Researcher: The target is an FkbM family methyltransferase from Actinomycetes, possibly just one domain of it. The binder is an 83-residue helical minibinder.

Target sequence: MMTPQERRRVLLQDIDIVIDGGANSGQYAKWIRECGFHGTIISFEPASETFALLSDVARRDDDWHCRQEALGPEDGYVALNLTRTSLGSSVFRRTSLHFHMWPDDVNAGTEQVFARSLRSLWEELGCEGSRVFLKLDVEGAELSVLKGAGPVLDRIALLELELPLVAIHHEAPTLTEMLNFLTERGFSPVALEQNHSGDETTGQMLLVDGIFRSSTSDGVTQST

Starting binder: MTKEELEEELKELKEDLEEYLEENEDKDDDQISNDLFEMLEDFIDEVEEENPDGDPKEVEELVSEAMLIFLEALYEFLKKRRQ

Co-folded model of the target and the binder:
């Protein structure tokens, strides 16, 4: 059994670009550097307060670029529902279960942010001809981001997605809706990892990280 | 718990999920997902009850393998249903 760190060391060794969607304060990007990833990181964090923290963390790394934008199905301004801890900021309204599980995480208003689709960004980010690992932790908007990639989704080698085991956002996609989309686009599961978001009182797992590999990426042969 | 006992528990989980899926093909996708997840949670609870002083790292590895078994079972079922 590989540890999460060992898994990233293996999966990222052939990756040129990691797209870090929902980067928060940069903890995922810092962690994959510790796992030995030395390629390009492009972090997306739309909330202005959180983006400032992210930018500060990334400033000493010349190959880590930060964008104050949300990833989404299309380009345009959207309202982001903020929470006090930034952990639960989302384009979706929270369920009561979310606030029960994270009682310090309260609604803190909204912020207008600019969203971009991966389709419109692909050339701008320099992704042409590169092996891309897409990490999404966008609080229920994962399927919308993937749909916004359109044809460029076939160019992505690996996906890491936060998957809901129970609904914590109103109107967000279910696990089966996400899996049906992924199977249709030729992505198959590699791993499922706990992210310690479970209810310690009941032991219920709420969110997990799923890693999927493309079977249809043109010219991509998995060497490992 | 020994490595052999862990492997046998995971094999039994996989067989139980597969049997559930064979007997419940007429349920909708979300009901199937919820039922499989409840079976996964029951499995994890049982392992933890039988190993209250178990090594946290070994329990975490077992849970990760059980989670992948759950995900693969659901994934393959959904894939087959769409043909």
């Amino acid at each position: 059994m590989m540890t999460p760190q060992e898994r990233r060391r293996v999966l990222l060794q052939d990756i040129d670009i990691v797209i870090d969607g929902g980067a928060n304060s940069g903890q995922y990007a810092k962690w994959i550097r510790e796992c030995g990833f030395h390629g390009t990181i492009i972090s997306f964090e739309p909330a202005s307060e959180t983006f400032a923290l992210l930018s500060d963390v990334a400033r000493r790394d010349d190959d880590w670029h930060c964008r104050q934008e949300a990833l989404g199905p299309e380009d345009g301004y959207v309202a982001l529902n903020l929470t006090r801890t930034s952990l639960g900021s989302s384009v979706f309204r929270r369920t009561s279960l979310h606030f029960h599980m994270w009682p310090d995480d309260v609604n803190a208003g909204t912020e207008q942010v600019f969203a971009r689709s991966l389709r419109s960004l692909w050339e701008e980010l320099g992704c042409e001809g590169s092996r891309v690992f897409l990490k999404l932790d966008v609080e229920g908007a994962e399927l919308s981001v993937l749909k916004g990639a359109g044809p460029v989704l076939d160019r992505i080698a690996l996906l890491e997605l936060e998957l809901p085991l129970v609904a914590i956002h109103h109107e967000a996609p279910t696990l089966t809706e996400m899996l049906n989309f992924l199977t249709e686009r030729g992505f198959s599961p590699v791993a499922l990892e706990q992210n310690h978001s479970g209810d310690e009182t009941t032991g219920q797992m709420l969110l997990v990280d799923g890693i999927f590999r493309s079977s249809t990426s043109d010219g991509v042969t998995q060497s490992t | 718990m020994t490595k052999e006992e862990l492997e046998e528990e995971l094999k039994e989980l996989k067989e139980d999920l597969e049997e559930y899926l064979e007997e419940n093909e007429d349920k909708d996708d979300d009901q199937i997902s919820n039922d499989l997840f409840e079976m996964l949670e029951d499995f994890i609870d049982e392992v933890e009850e039988e190993n209250p002083d178990g090594d946290p790292k070994e329990v975490e590895e077992l849970v990760s393998e059980a989670m992948l078994i759950f995900l693969e079972a659901l994934y393959e079922f959904l894939k087959k249903r769409r043909q």

What is the site like?

Modeller: It spans a target helix carrying Leu175, Thr176 and Leu179, a strand through Pro189 and Leu192, and loops bearing Met1, Leu165 and Met205. The binder meets it with its second and third helices. Every structure and binding effect here is a prediction, and nothing is measured.

Researcher: Each step mutates the binder's best version so far, the template. What about Ser33Asn, Glu41Thr, Val63Ile and Phe70Leu together?

Modeller: Phe70, in helix 3, rests on target Leu175, while the other three only graze the target. The variant is predicted to bind much more weakly. It has no reliable pose, so the loss cannot be traced to one mutation.

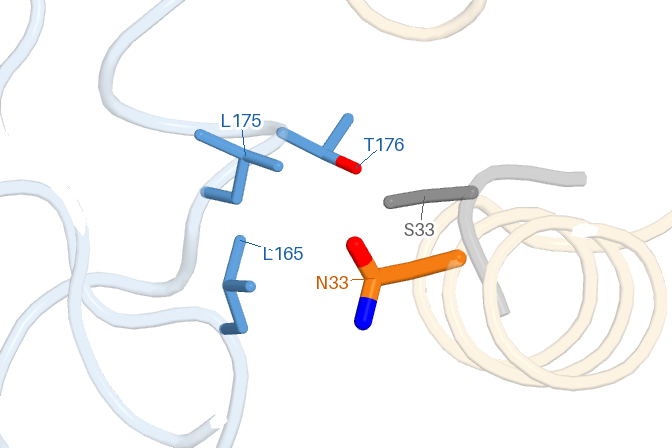
Ser33Asn near target Leu165, Leu175 and Thr176, with the old side chain gray, the new one orange and target residues blue. Each close-up shows one of several predicted models, with close polar atoms joined by dashes; a bond that most other predictions lack is treated as absent in the text.

Researcher: And Ile44Val, Val63Asp, Glu72Asn and Leu78Arg?

Modeller: Leu78, in helix 3, lies against target Thr176, Leu179 and Asn180; the others make glancing contacts. Predicted binding is far weaker, with no dependable placement. A charge beside Leu179 could be costly, but any of the four may contribute.

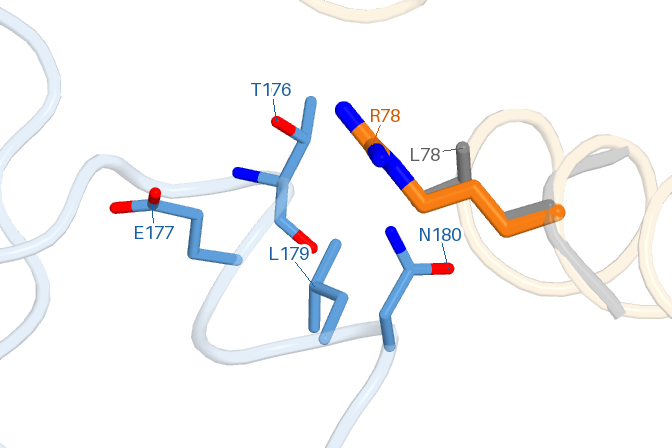
Leu78Arg, overlaid on the earlier pose, with target Thr176, Leu179 and Asn180.

Researcher: What does Glu41Gln do alone?

Modeller: Glu41, in helix 2, brushes target Gln204 and Met205. Predicted binding stays about the same. The glutamine also only skims that loop, and binder Phe37 picks up target Gln204. The negative charge seems dispensable here.

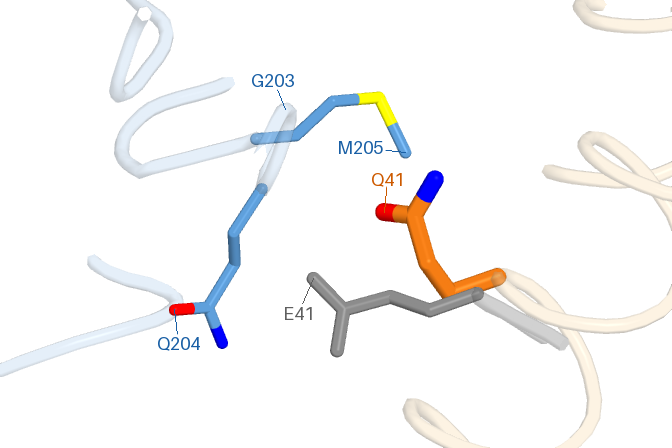
Glu41Gln beside target Gly203, Gln204 and Met205.

Researcher: And Glu41Tyr?

Modeller: This swaps the same lightly engaged glutamate for a ring, and the prediction hardly moves. Tyrosine hydrogen-bonds to the backbone of target Gly203, but binder Met67 loses target Met205 and binder Leu78 loses target Asn180. Gain and loss may cancel.

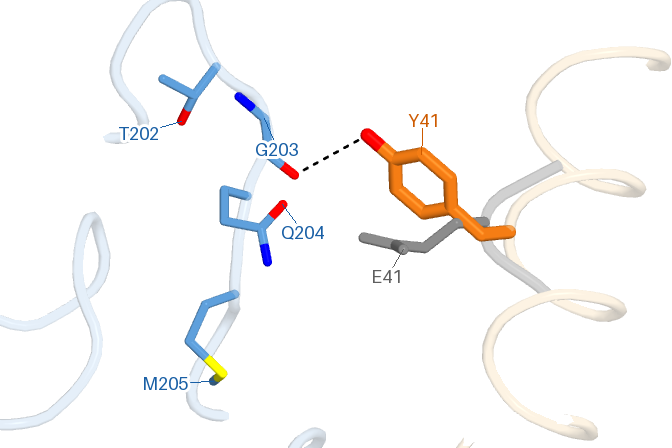
Glu41Tyr with target Thr202, Gly203, Gln204 and Met205.

Researcher: How about Ser33His, Glu41Asp, Glu61Asp and Leu74Ile?

Modeller: Ser33 and Glu41 touch the target lightly, Glu61 meets its Met1, and Leu74 covers its Leu175, Thr176 and Leu179. Much weaker binding is predicted. His33 now leans on Leu175 and Thr176, while Ile74 keeps only Leu179. Asp41 loses steady contact and Asp61 stays on Met1. Histidine may be a poor substitute for leucine over that patch, though neither mutation is isolated.

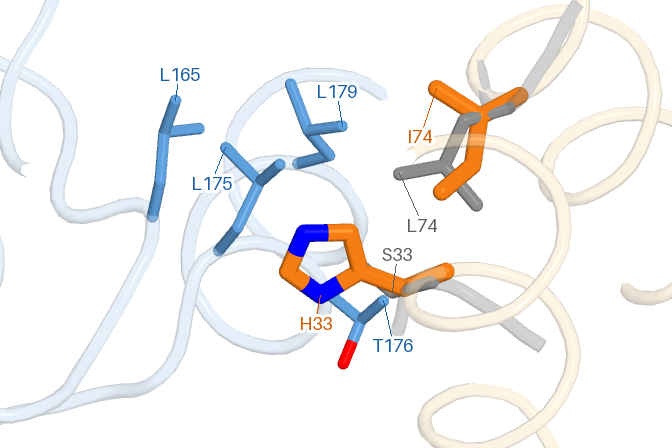
Leu74Ile and Ser33His with target Leu165, Leu175, Thr176 and Leu179.

Researcher: What happens with Phe37Ile, Leu62Tyr, Ser64Asn and Leu68His?

Modeller: Phe37, in helix 2, sits on target Leu165 and Met205. In helix 3, Leu62 has no steady partner, Ser64 grazes target Leu192, and Leu68 rests on target Ala191. This design is predicted to bind more tightly and becomes the template.

Ile37 keeps Leu165, and Tyr62 reaches target Met1. Asn64 lies against target Glu193 and hydrogen-bonds to the backbone of Gln194, while His68 bonds to the backbone of target Val190. Binder Glu41 also gains a bond to Met205's backbone. Polar side chains can satisfy exposed backbone groups as leucine cannot, which may explain the gain, but the credit belongs to the set.

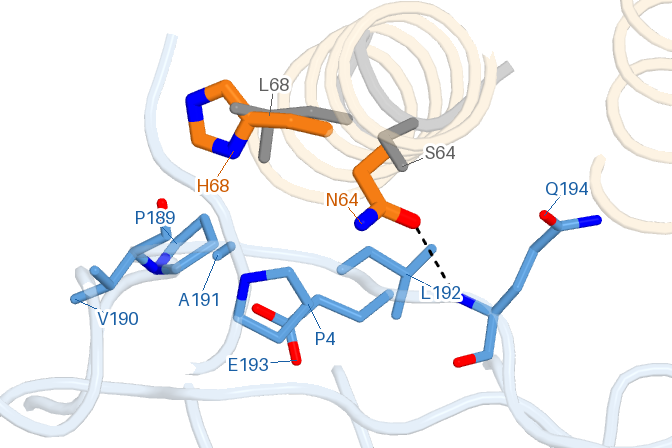
Leu68His and Ser64Asn along target Val190, Ala191, Leu192, Glu193 and Gln194.

Researcher: What about Glu7Leu?

Modeller: Glu7 is in helix 1, with no lasting target contact. Predicted binding is essentially unchanged, so the template stays. The leucine just reaches target Met1, probably burying too little surface to matter.

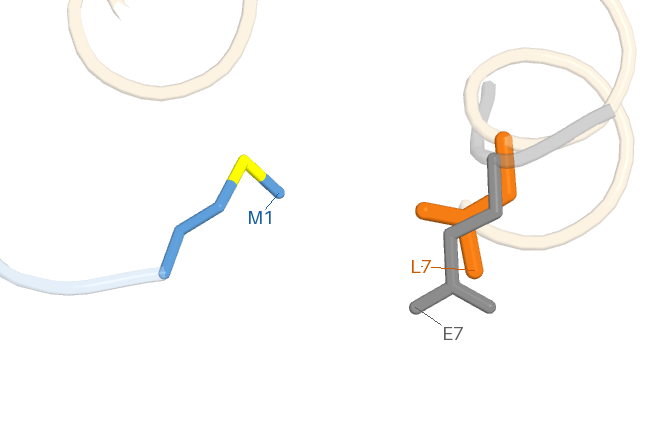
Glu7Leu near target Met1.

Researcher: And Asp30Asn, Ile44Val, Glu65His and Leu78Phe?

Modeller: Asp30 hydrogen-bonds to target Thr174 and Thr176. Ile44 now rests on target Met205, Glu65 on Met1, and Leu78 on Thr176 and Leu179. The combination is predicted to bind far more weakly.

Yet most contacts survive. Asn30 keeps both bonds, His65 keeps Met1, and Phe78 adds target Asn180. Val44 draws back from Met205, and binder Leu74 loses target Leu175. Poorer nonpolar packing may contribute, but the contacts hardly explain so large a drop.

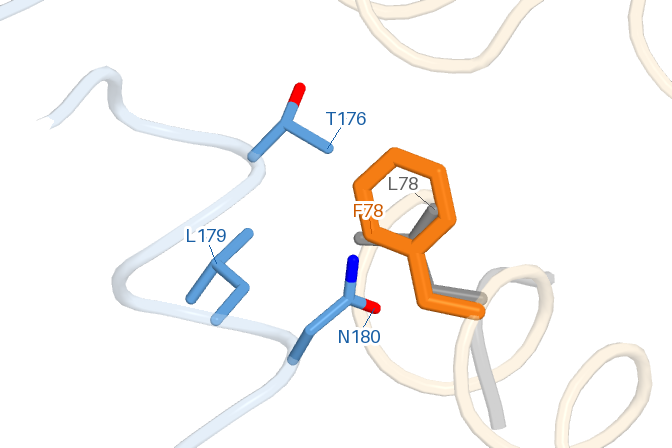
Leu78Phe against target Thr176, Leu179 and Asn180.

Researcher: What does Leu78Gln do by itself?

Modeller: It replaces that same leucine on target Thr176 and Leu179. The predicted result is much weaker binding. Glutamine holds only Thr176, and binder Tyr75 slips off target Phe187. Leu179 seems to need a well-fitted nonpolar partner here, consistent with the losses in the sets containing arginine or bulky phenylalanine.

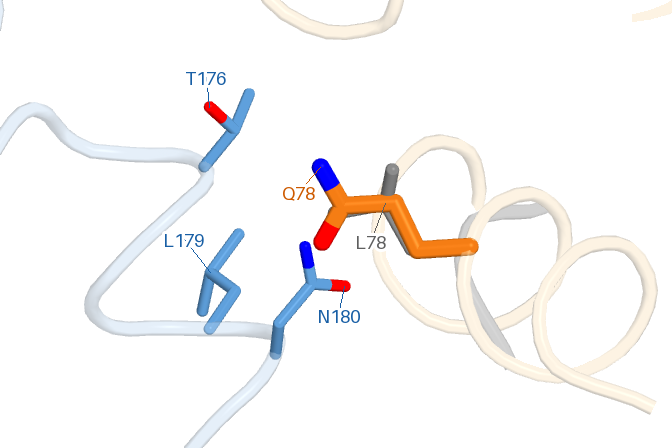
Leu78Gln with target Thr176, Leu179 and Asn180.

Researcher: Consider Ser33Lys, Glu61Trp, Asn64Asp and Phe70Gly.

Modeller: Ser33 skims the target helix, and Glu61 touches target Thr3, near the like-charged Glu6. Asn64 bonds to target Gln194's backbone, and Phe70 spans target Leu175 and Leu192. This variant is predicted to bind far more weakly, and its pose is uncertain. Glycine removes the ring and tends to destabilize helices, while aspartate would put a negative charge beside target Glu193. Either is a plausible cause.

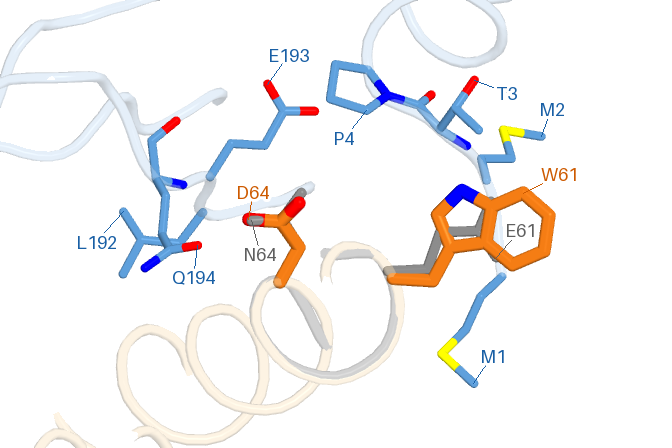
Asn64Asp and Glu61Trp, overlaid on the earlier pose, near target Met1, Thr3, Glu193 and Gln194.

Researcher: And Glu48Gln?

Modeller: Glu48, in helix 2, only brushes target Gln194. Predicted binding is much as before. The glutamine has no steady contact, suggesting that the original one counts for little.

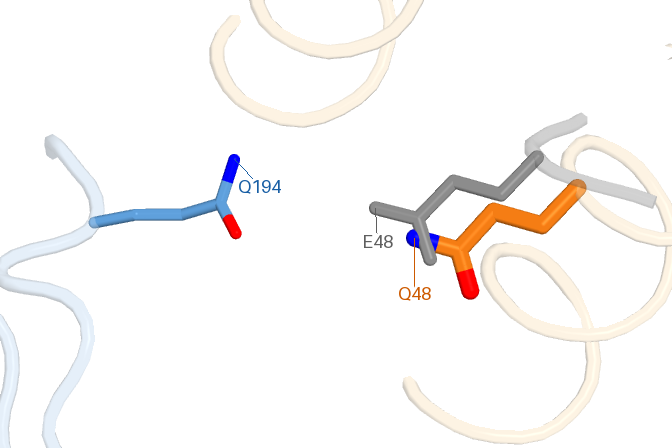
Glu48Gln near target Gln194.

Researcher: How does Tyr75Met fare?

Modeller: Tyr75, in helix 3, lies across target Thr183, Phe187, Ser188 and Pro189, and hydrogen-bonds to Phe187's backbone. With methionine the binder is predicted to bind more tightly, making this the new template.

Met75 gives up the bond and nestles against target Leu179, Pro189 and Phe212. Binder Leu78 regains target Asn180, though binder Leu74 loses target Leu175. A flexible nonpolar chain probably fits this hydrophobic hollow better than a rigid ring, enough to outweigh a hydrogen bond.

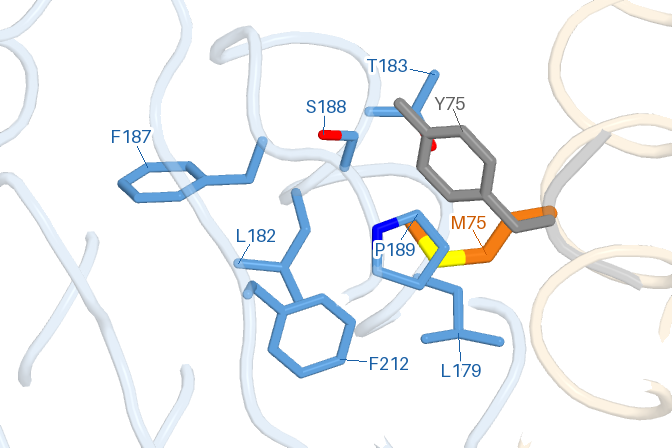
Tyr75Met among target Leu179, Thr183, Phe187, Pro189 and Phe212.

Researcher: What about Phe70Tyr?

Modeller: Phe70 bridges target Leu175 and Leu192. Adding the hydroxyl gives a design predicted to bind more weakly. Tyr70 keeps Leu192 but loses Leu175, so the longer, more polar side chain apparently fits less well between the leucines.

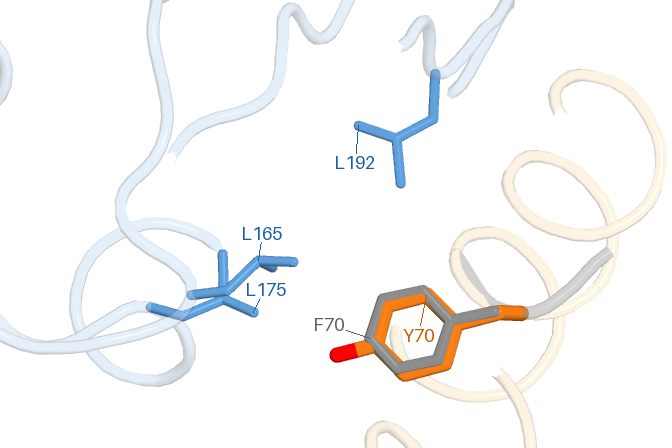
Phe70Tyr with target Leu165, Leu175 and Leu192.

Researcher: And Ile37Val, Ile44Arg, Phe70Trp and Leu78Asn?

Modeller: Ile37 touches target Leu165, and Ile44 target Met205. Phe70 bridges the two leucines, and Leu78 covers target Thr176, Leu179 and Asn180. Weaker binding is predicted, so the template stands.

Val37 keeps Leu165, and Arg44 adds a bond to target Gly203's backbone. However, Trp70 loses Leu175 and Asn78 loses Leu179, echoing the single mutations at those positions. Binder Asp29 and Asp30 also lose bonds to target Asn180 and Thr174. New bonds to target Gln194 apparently fail to compensate.

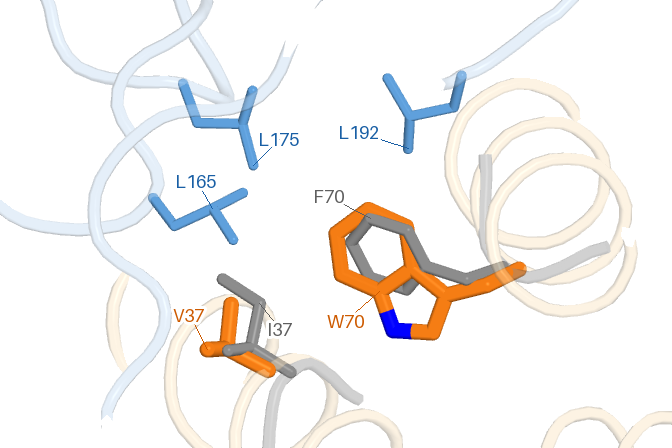
Phe70Trp and Ile37Val with target Leu165, Leu175 and Leu192.

Researcher: What does Asp28Ser do?

Modeller: Asp28 sits in a binder loop without a steady target partner. The mutation makes no real difference to predicted binding, probably because serine is equally out of reach.

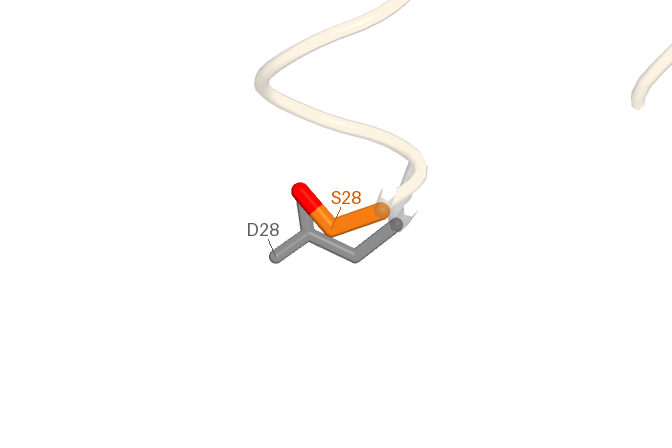
Asp28Ser, with no target residue close enough to be drawn.

Researcher: And Glu72Val?

Modeller: Glu72, in helix 3, grazes target Pro189. The variant is predicted to bind about as tightly as the template, which is kept. Valine settles onto Pro189, but binder Arg82 loses its salt bridge to target Glu184, perhaps offsetting that gain.

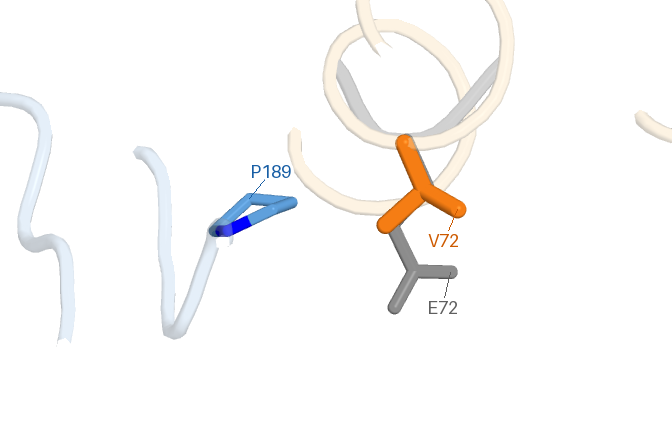
Glu72Val beside target Pro189.

Researcher: Which design is best overall?

Modeller: The one carrying Phe37Ile, Leu62Tyr, Ser64Asn, Leu68His and Tyr75Met. It is predicted to bind much more tightly than the starting binder, with a confidently modelled interface.

Final binder: MTKEELEEELKELKEDLEEYLEENEDKDDDQISNDLIEMLEDFIDEVEEENPDGDPKEVEEYVNEAMHIFLEALMEFLKKRRQ

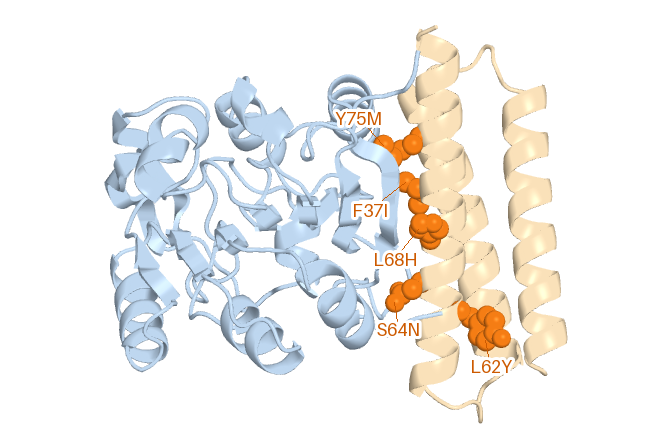
The final complex, with the target pale blue, the binder pale orange and side chains that differ from the start as orange spheres.

Researcher: So what does this target want from a binder?

Modeller: The predictions favor a closely fitted nonpolar face on helix 3. Single mutations give the clearest evidence: phenylalanine at binder position 70 across target Leu175 and Leu192, methionine at 75 against Leu179, Pro189 and Phe212, and leucine at 78 on Leu179. Binder Met67, Leu71 and Leu74 complete that face, with Ile37 and Ile44 covering target Leu165 and Met205, though none is tested alone.

Around it, the favored design uses polar side chains. Binder Asn64 and His68 bond to the target's backbone, Asp29 and Asp30 to its Asn180, Thr174 and Thr176, and Arg82 pairs with its Glu184. The single substitutions at binder positions 7, 28, 41, 48 and 72 make little difference. The predictions argue against polar side chains at 78, larger or more polar rings at 70, and trading nonpolar fit for extra hydrogen bonds.